# Side-chain edits in a nanobody against a LuxR family regulator

The site on this target, a LuxR family two-component transcriptional regulator from Alphaproteobacteria, mixes aliphatic side chains, charged groups and exposed backbone. A binder must cover the nonpolar surface while offering partners to the polar groups that it screens from water. All structures and binding outcomes here are computed, and none is measured.

Target sequence: MTTGTTQKSRILIADDHLLVREVVASYLATQRGAVVSGADTLTDALALIAKDGPFDLVMLDLAMPGMNGLGGLSQALAANAPRPVVLFSGQATRAVVFEALELGAAGFIPKNLSARSLLNAVKFVLSGEVFLPSNYFASHTTPVAAGPAGKALSAREVQVLRGVRNGLMNKEIARQLDLSEATVKMYVRAICSKLEVKNRTQAAILAAEVLPDQD

Starting nanobody: QVQLVESGGGSAQPGGSLRLSCAVSGSISSIHSLGWFRQAPGKQRELVARIHRYIGEINYADSVKGRFTISRDNGWNTVYLQSNSLKPEDSAVYYCNVKTIDGRVVRLDDYWGQGTQVTVSS

Here is the predicted structure of the unmutated complex.
């Protein structure tokens, strides 16, 4: 391919299922123009990151040989720093996902996403955001009965939202609240879900209208 | 307590038009958004259109884009759905929805109307 001096995203997929890895790689290359590398063990993934990385994104399967639960995630995060690592798994409990975010993961991409949703998730993480599927925020309403059904933001979520309203970056909010940046990203996504806004910018606009001024 | 009353439903021929209205009354703190949903027999309730107060977005289901228009009065007391070029698949019970936001506890609350039937024959 000639003259393509465009910024092609370099993505590593670490997954021991060859067909899954090849199908996803082909789709990302075709639809997003990504340069995709593959590994089938944590050892090989770490070797590729050391040799050819850091990658713009590492998609890391939890069930791959060598992962030892989330221990492998910690190693991949250190190796690919400061660029993102996401979990790429068939299923993960809410507890596992939250622990991964505390370790610094940029989210969780389920293997059962539609092709379009997969592209959107990858694009979202490449833009510097934390991705979680909507079913991890199952309190998002599709109402069938009359009456109020919403949940209030927690005290911590309100503190994060005030930072968002005030234009603070996630890193600064994390410092002020003694949280990891990944935890702040999780709170921002939870806030967006609870307030039914699409992104941080809309959350800030809504917060400016409904929260009292911070002195 | 918020009360919602829909009106303007009824029967139409294919290609026809109906204008739905929903009067919003009661103790309303702050309106986040106003919307229309619909539910056909044996199907789940689906979003038709939503208009956001502060964010300024208007969202339409793909199936109604270009045919339906959501609007509201200046006081946010009435939401309308102008439904043009109606099709048999638009037949459903249409529900008005108001989402409010309480800034004190920062909670999003939903309120629903009783629904109004729209039937597109032939």
């Amino acid at each position: 391919m000639t003259t393509g001096t465009t910024q092609k995203s370099r993505i590593l997929i670490a997954d021991d299922h060859l067909l899954v890895r090849e199908v996803v790689a082909s789709y990302l290359a075709t639809q997003r123009g990504a340069v995709v590398s593959g590994a089938d063990t944590l050892t090989d993934a770490l070797a590729l990151i050391a040799k050819d990385g850091p990658f713009d994104l590492v998609m890391l399967d939890l069930a791959m040989p060598g992962m030892n639960g989330l221990g492998g995630l910690s190693q991949a995060l250190a190796a690919n720093a400061p660029r993102p690592v996401v979990l790429f798994s068939g299923q993960a409990t809410r507890a596992v996902v939250f622990e991964a975010l505390e370790l610094g993961a940029a989210g969780f991409i389920p293997k059962n996403l539609s092709a379009r949703s997969l592209l959107n998730a990858v694009k979202f993480v490449l833009s510097g955001e934390v991705f979680l599927p909507s079913n991890y925020f199952a309190s998002h309403t599709t109402p069938v009965a009359a009456g109020p059904a919403g949940k209030a933001l927690s005290a911590r979520e309100v503190q994060v939202l005030r930072g968002v309203r005030n234009g603070l970056m996630n890193k600064e909010i994390a410092r002020q609240l003694d949280l990891s940046e990944a935890t702040v990203k999780m709170y921002v996504r939870a806030i967006c879900s609870k307030l039914e806004v699409k992104n941080r910018t809309q959350a800030a606009i809504l917060a400016a209208e409904v929260l009292p001024d911070q002195d | 307590q918020v009360q919602l009353v829909e009106s303007g439903g009824g029967s139409a021929q294919p290609g026809g038009s109906l204008r739905l209205s929903c009067a919003v009354s009661g103790s309303i703190s702050s309106i986040h958004s106003l919307g229309w949903f619909r539910q056909a027999p044996g199907k789940q309730r689906e979003l038709v259109a939503r208009i956001h107060r502060y964010i300024g977005e208007i969202n339409y289901a793909d199936s109604v884009k270009g045919r339906f228009t959501i609007s509201r009065d200046n006081g946010w007391n009435t939401v309308y759905l102008q439904s043009n070029s109606l099709k048999p698949e638009d037949s459903a019970v249409y529900y008005c929805n108001v989402k409010t936001i309480d800034g004190r506890v920062v909670r999003l609350d939903d309120y629903w109307g009783q629904g109004t039937q729209v039937t597109v024959s032939s």

Each step edits the parent, the best design so far. Edited residues belong to the binder, and target residues are identified as such.

1. Lys99Met/Arg107Lys scores below the starting design. In CDR3, Met99 still lies against target Glu196 but cannot keep the lysine's salt bridge. Lys107 reaches only target Ala152, whereas arginine also meets Gly150 and Lys151. Either loss could explain the decline.

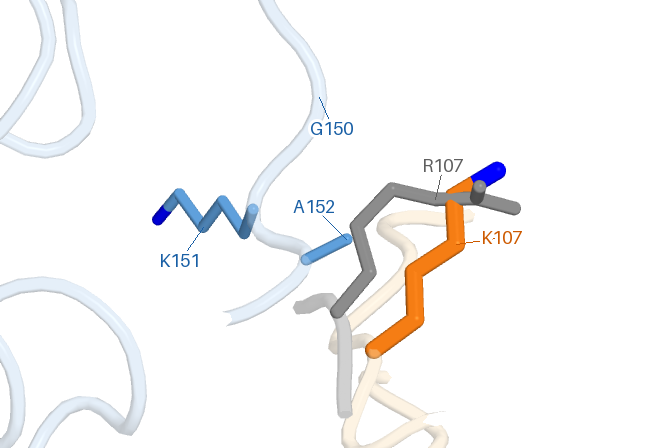
Arg107Lys beside target Gly150, Lys151 and Ala152, with the old side chain gray, the new one orange and the target blue. Only one of the repeated predictions is pictured each time, with dashes for its possible hydrogen bonds; the description keeps to bonds found in a majority of the models.

2. Arg107Glu/Asp110Ser scores level with the parent, which is retained. Glu107 keeps target Lys151 and Ala152 but loses Gly150, while Ser110 removes a negative charge near target Glu196. Relief of that repulsion may offset a cost at 107.

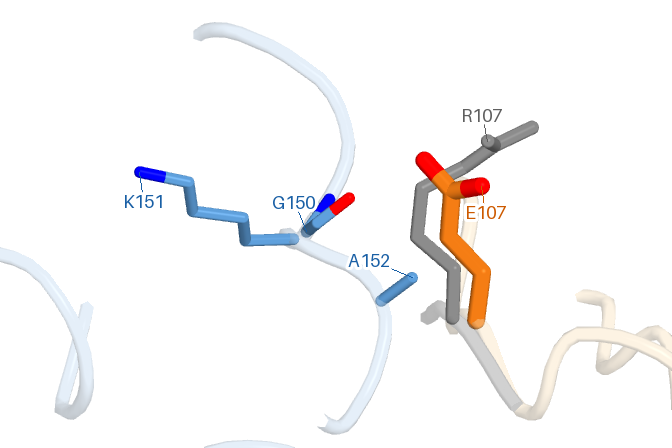
Arg107Glu beside target Gly150, Lys151 and Ala152.

3. Leu108Arg/Tyr111Arg is far less likely to bind, by the model. In the parent, Leu108 rests against target Leu195 and Glu196, and Tyr111 against target Pro148. The variant cannot be placed reliably, perhaps because long, charged side chains suit these packing sites poorly.

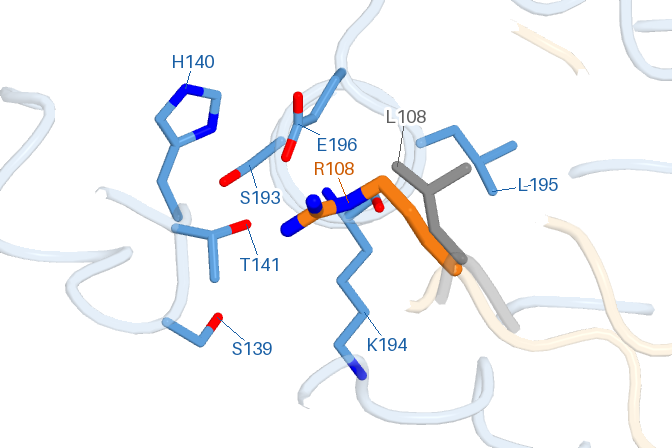
Leu108Arg, overlaid on the parent's pose, near target Lys194, Leu195 and Glu196.

4. With Ile101Ala/Asp109Trp the modelled interface improves, and both edits are carried forward. Ala101 gives up target Leu206 but keeps Val210. Where Asp109 meets only target Pro148, the broad indole also reaches target Leu101, Glu102 and Gly147. The binder shifts, and new backbone hydrogen bonds join Leu108 to target Ala149 and Asp110 to target Gly147. Wider packing and backbone pairing plausibly supply the gain, although neither edit is tested alone.

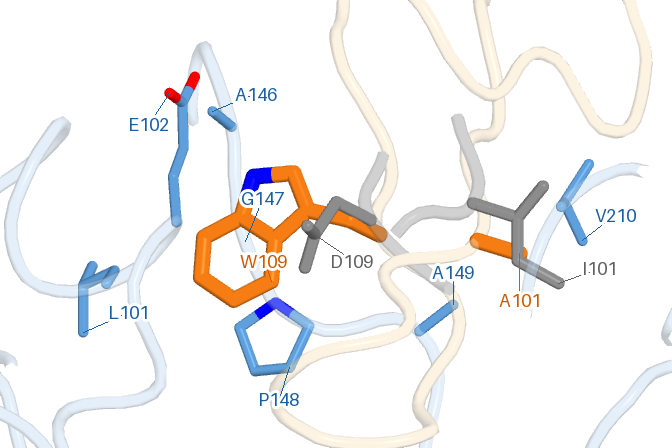
Asp109Trp and Ile101Ala near target Leu101, Pro148 and Val210, with the old binder overlaid on the new pose.

5. Lys99Gln/Leu108Phe scores far below the new parent, and no dependable pose emerges. Glutamine lacks the charge to pair with target Glu196. A rigid phenyl ring may also fit poorly against target Leu195, disturbing the backbone bond from 108 to target Ala149.

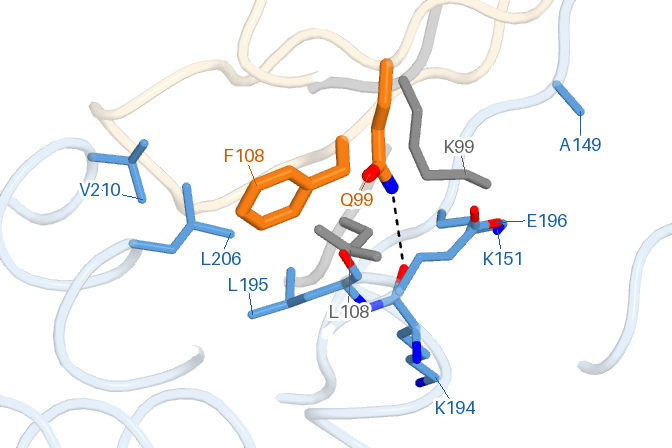
Leu108Phe and Lys99Gln near target Ala149, Leu195 and Glu196.

6. After Val105Pro/Leu108Gly, the modelled interface deteriorates sharply, leaving the binder's position uncertain. Glycine removes the side chain that covers target Leu195 and Glu196. Val105 only grazes target Gly104 and Ala152, but proline there could distort CDR3.

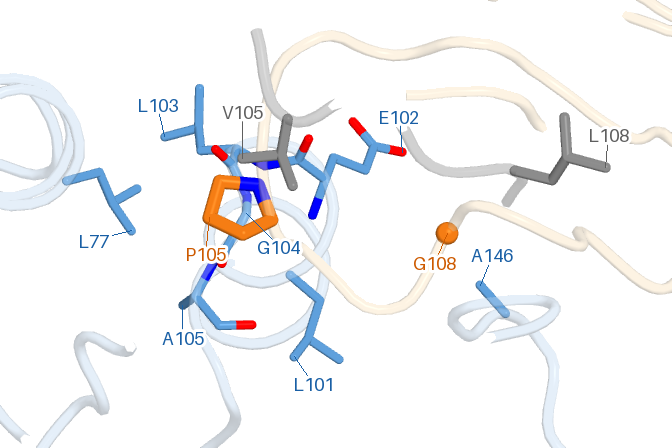
Leu108Gly and Val105Pro, overlaid on the parent's pose, with target Leu101, Gly104 and Ala146.

7. Arg50Phe/Arg107Pro is much less likely to bind, by the model. Phe50 loses a marginal contact with target Glu196. Pro107 gives up arginine's hydrogen bond to the target Gly150 backbone and, in a shifted pose, meets target Leu153, Leu195 and Val210. Binder Tyr54 also leaves target Glu209, and binder His32 leaves target Leu206, suggesting a disturbance well beyond the edited sites.

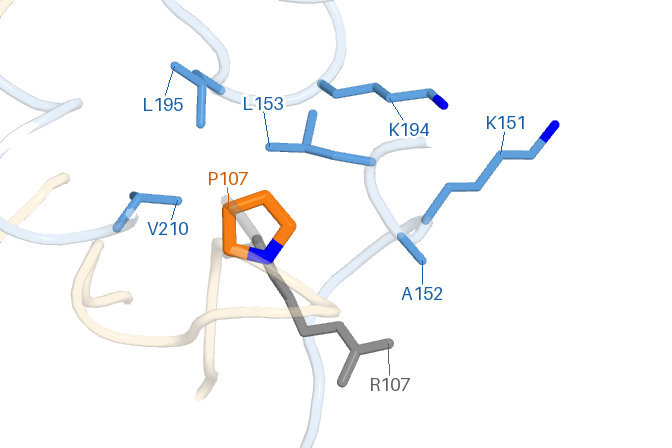
Arg107Pro near target Leu153, Leu195 and Val210, with the old binder overlaid on the new pose.

8. Ile31Tyr/Lys99Ile falls far below the parent and yields no trustworthy pose. Ile31, in CDR1, has no lasting contact to lose, whereas isoleucine at 99 cannot form the salt bridge to target Glu196. That loss is a likely contributor, though tyrosine's bulk may also interfere.

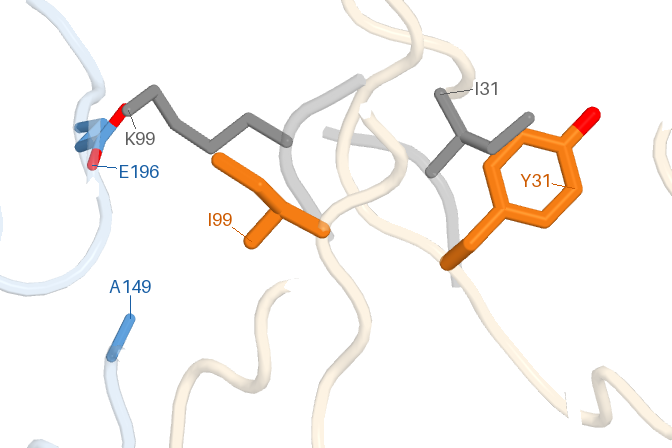
Lys99Ile and Ile31Tyr with target Ala149 and Glu196.

9. Ile55Leu/Gly103Lys scores below the parent. In CDR2, Leu55 keeps target Gln202 but trades Val197 for Ile205 and Leu206. Lys103 extends along target Glu209 to Pro212, a stretch glycine hardly reaches, and bonds to the target Ala208 backbone. The pose shifts, however, and binder His32 loses its hydrogen bond to the target Leu195 backbone. Such losses may outweigh the added contact.

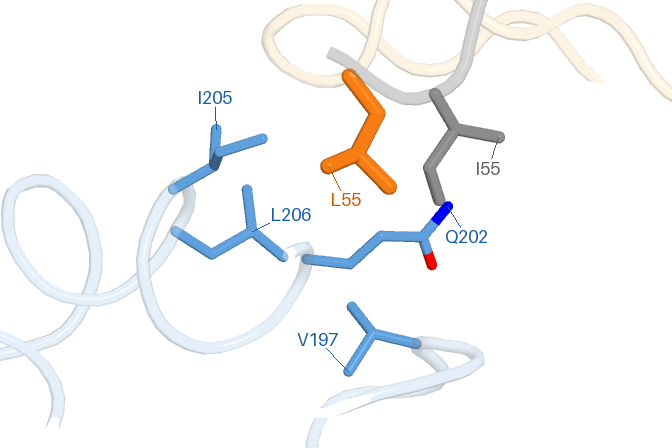
Ile55Leu among target Val197, Gln202, Ile205 and Leu206.

10. Ile31Gly/Arg104Ala makes binding less likely, by the model. Position 31 still has no steady partner, and Ala104 loses only a glancing contact with target Leu103. As the pose shifts, Trp109 exchanges target Leu101 for Ala95 and Phe98, and Arg107 gains a salt bridge to target Glu102. These contacts do not explain the decline.

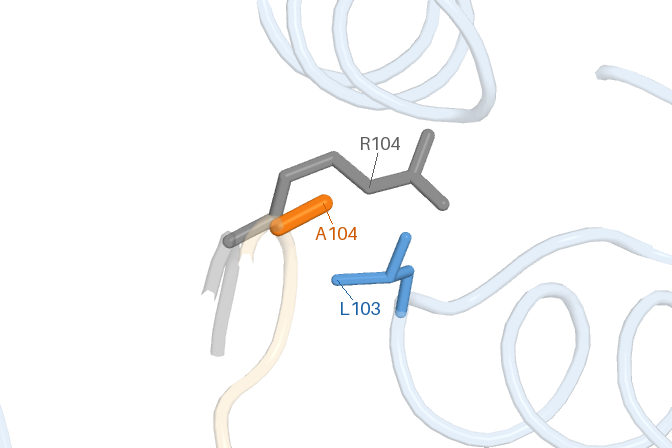
Arg104Ala beside target Leu103.

11. Gly103Val/Arg104His scores above the parent and replaces it. Both positions previously only skim the target. Now Val103 rests on target Val210, while His104 meets target Leu62 and Val96 and pairs its backbone with that of Leu70. In the shifted pose, binder Asp102 bonds to target Thr93 and binder Val105 meets target Leu70 and Glu99, although Trp109 leaves target Leu101. Together the edits appear to give CDR3 an additional patch to hold.

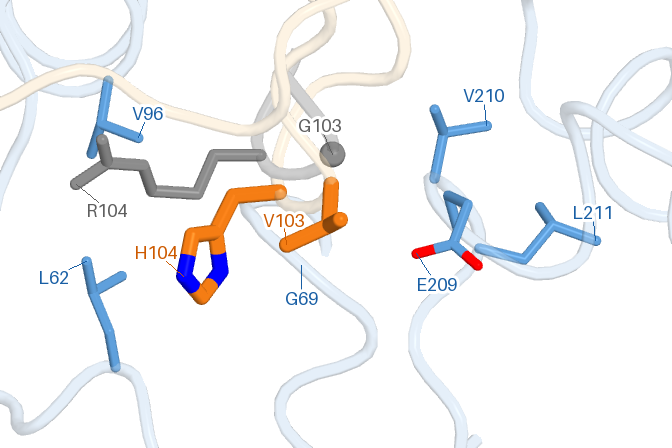
Arg104His and Gly103Val near target Leu62, Val96 and Val210, with the old binder overlaid on the new pose.

12. With Tyr54Asn/Leu108Ile the modelled interface deteriorates severely, and no reliable placement is found. Asn54 lacks the ring that lies against target Glu209. Isoleucine remains nonpolar but branches nearer the backbone, which may spoil the fit at target Leu195.

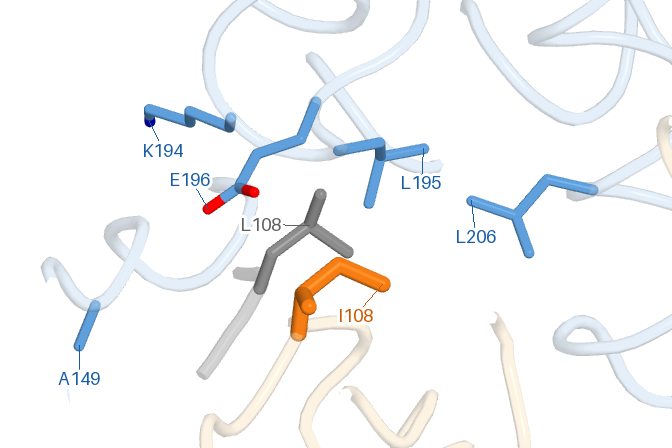
Leu108Ile near target Ala149, Leu195 and Glu196.

13. His32Asn/Leu108Phe scores far below the parent, with its pose unresolved. Asparagine may be too short to reproduce histidine's bond to the target Leu195 backbone and its contact with target Leu206. The result resembles step 5, which casts suspicion on phenylalanine at 108 without isolating it.

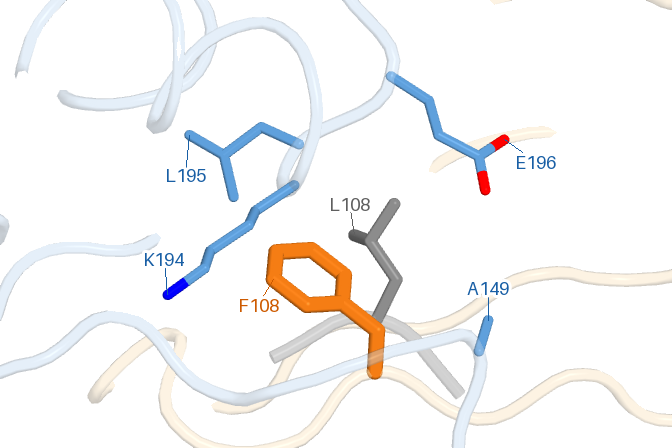
Leu108Phe, overlaid on the parent's pose, near target Ala149, Leu195 and Glu196.

14. Glu57Asp/Arg107Leu is, by the model, far less likely to bind. Asp57 preserves the salt bridge to target Lys198. In this parent Arg107 forms a salt bridge with target Glu99 and bonds to the target Gly150 backbone; leucine keeps the packing but loses both links. Contacts from binder Asp102, His104 and Val105 also lapse, suggesting that arginine helps to seat the loop in this pose.

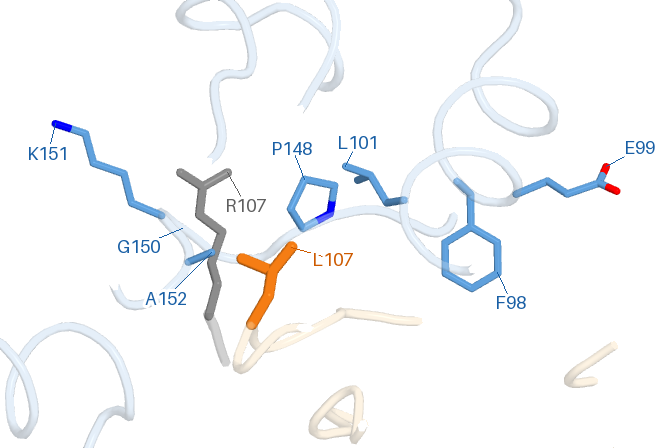
Arg107Leu near target Glu99, Pro148 and Gly150.

15. Ser29Asp/Arg107Tyr scores far below the parent. Position 29 gains only a faint contact with target Thr93. Tyr107 retains arginine's packing and adds target Ala95, but loses the polar links to target Glu99 and Gly150. Extra packing seems a poor substitute for them.

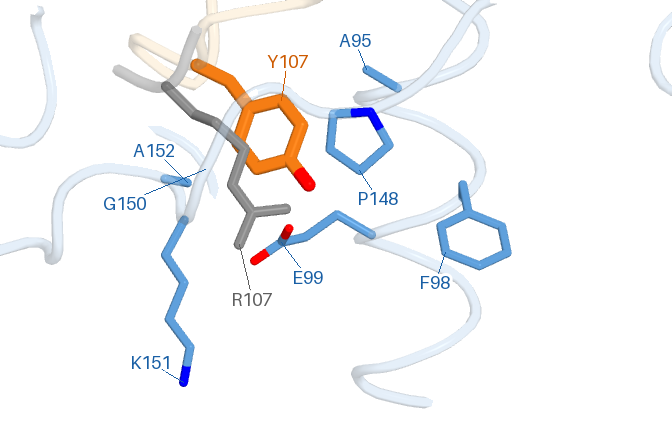
Arg107Tyr near target Ala95, Glu99 and Gly150.

16. Val105Pro/Leu108Asp causes a large deterioration in the modelled interface, and the binder cannot be positioned with confidence. Val105 now has contacts to lose, with target Leu70 and Glu99. Asp108 would put a carboxylate against nonpolar target Leu195 and like-charged Glu196, probably an unfavorable setting.

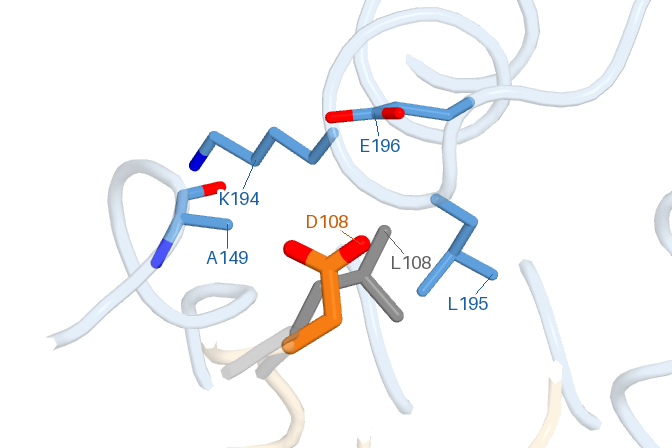
Leu108Asp, overlaid on the parent's pose, near target Ala149, Leu195 and Glu196.

17. Glu57Ser/His104Tyr scores below the parent. Tyr104 reproduces histidine's contacts with target Leu62, Val96 and Leu70, whereas Ser57 loses both packing and charge pairing with target Lys198. The missing salt bridge is therefore the likelier cause.

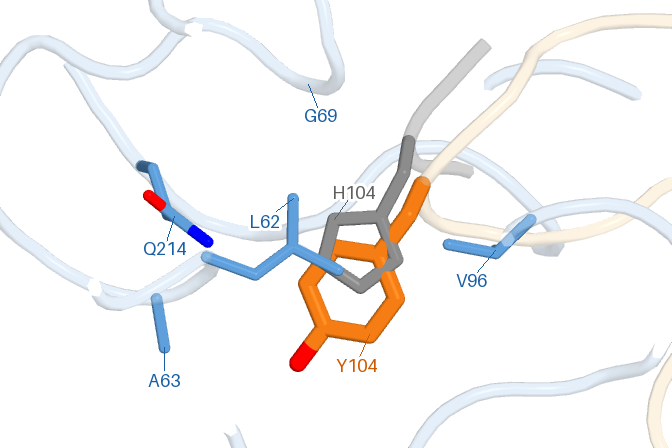
His104Tyr near target Leu62, Gly69 and Val96.

18. Tyr54Ser/Glu57Thr is much less likely to bind, by the model. Ser54 replaces ring packing against target Glu209 with a hydrogen bond. Thr57 loses target Lys198 and merely brushes Gln202. Two small hydroxyl side chains apparently cannot replace the ring and the charge.

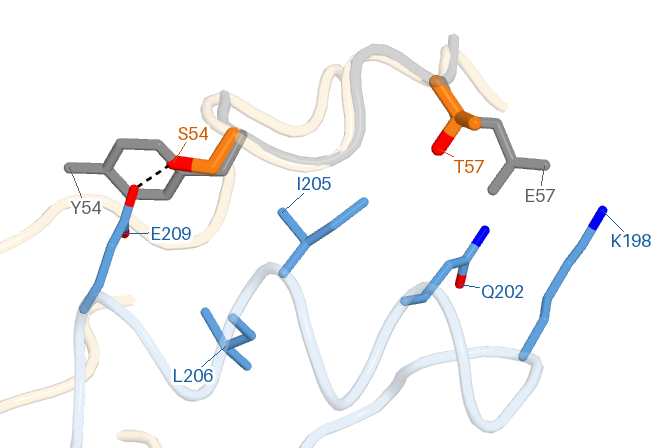
Tyr54Ser and Glu57Thr near target Lys198, Gln202 and Glu209.

The best design is that of step 11, carrying Ile101Ala/Gly103Val/Arg104His/Asp109Trp. It scores far above the start, and its interface is predicted with moderate confidence.

Final nanobody: QVQLVESGGGSAQPGGSLRLSCAVSGSISSIHSLGWFRQAPGKQRELVARIHRYIGEINYADSVKGRFTISRDNGWNTVYLQSNSLKPEDSAVYYCNVKTADVHVVRLWDYWGQGTQVTVSS

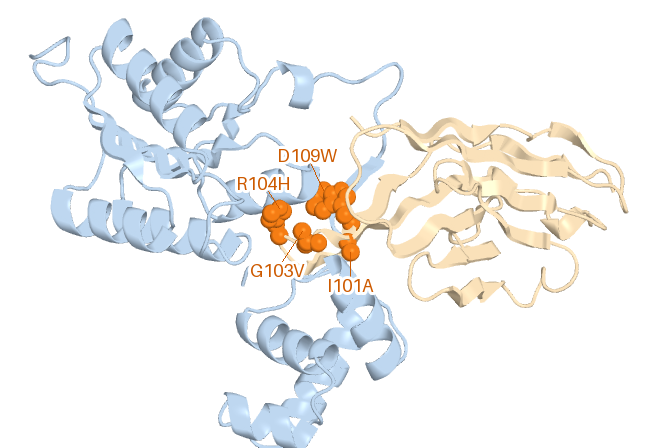
The final complex, with the target pale blue, the binder pale orange and the side chains that differ from the start as orange spheres.

The predictions favor a CDR3 that pairs its backbone with the target's at Leu70, Gly147, Ala149 and Leu153. Around these bonds they favor tryptophan at binder position 109 against target Phe98 and Pro148, small nonpolar residues at 101 and 103 against target Val210, and histidine, or possibly another ring, at 104 against target Leu62 and Val96. Leucine is preferred at 108, beside target Leu195, since every variant that replaces it fares far worse.

The favored charge pairs are binder Glu57 with target Lys198, binder Lys99 with target Glu196, and binder Arg107 with target Glu99. Binder His32 adds a hydrogen bond, and Tyr54 and Ile55 add aromatic and aliphatic packing. Because the edits come in pairs, each single-position preference is an inference. Within that limit, the predictions argue against neutralizing the paired charges, shrinking Tyr54, placing proline at 105 or 107, or changing the shape or polarity of Leu108.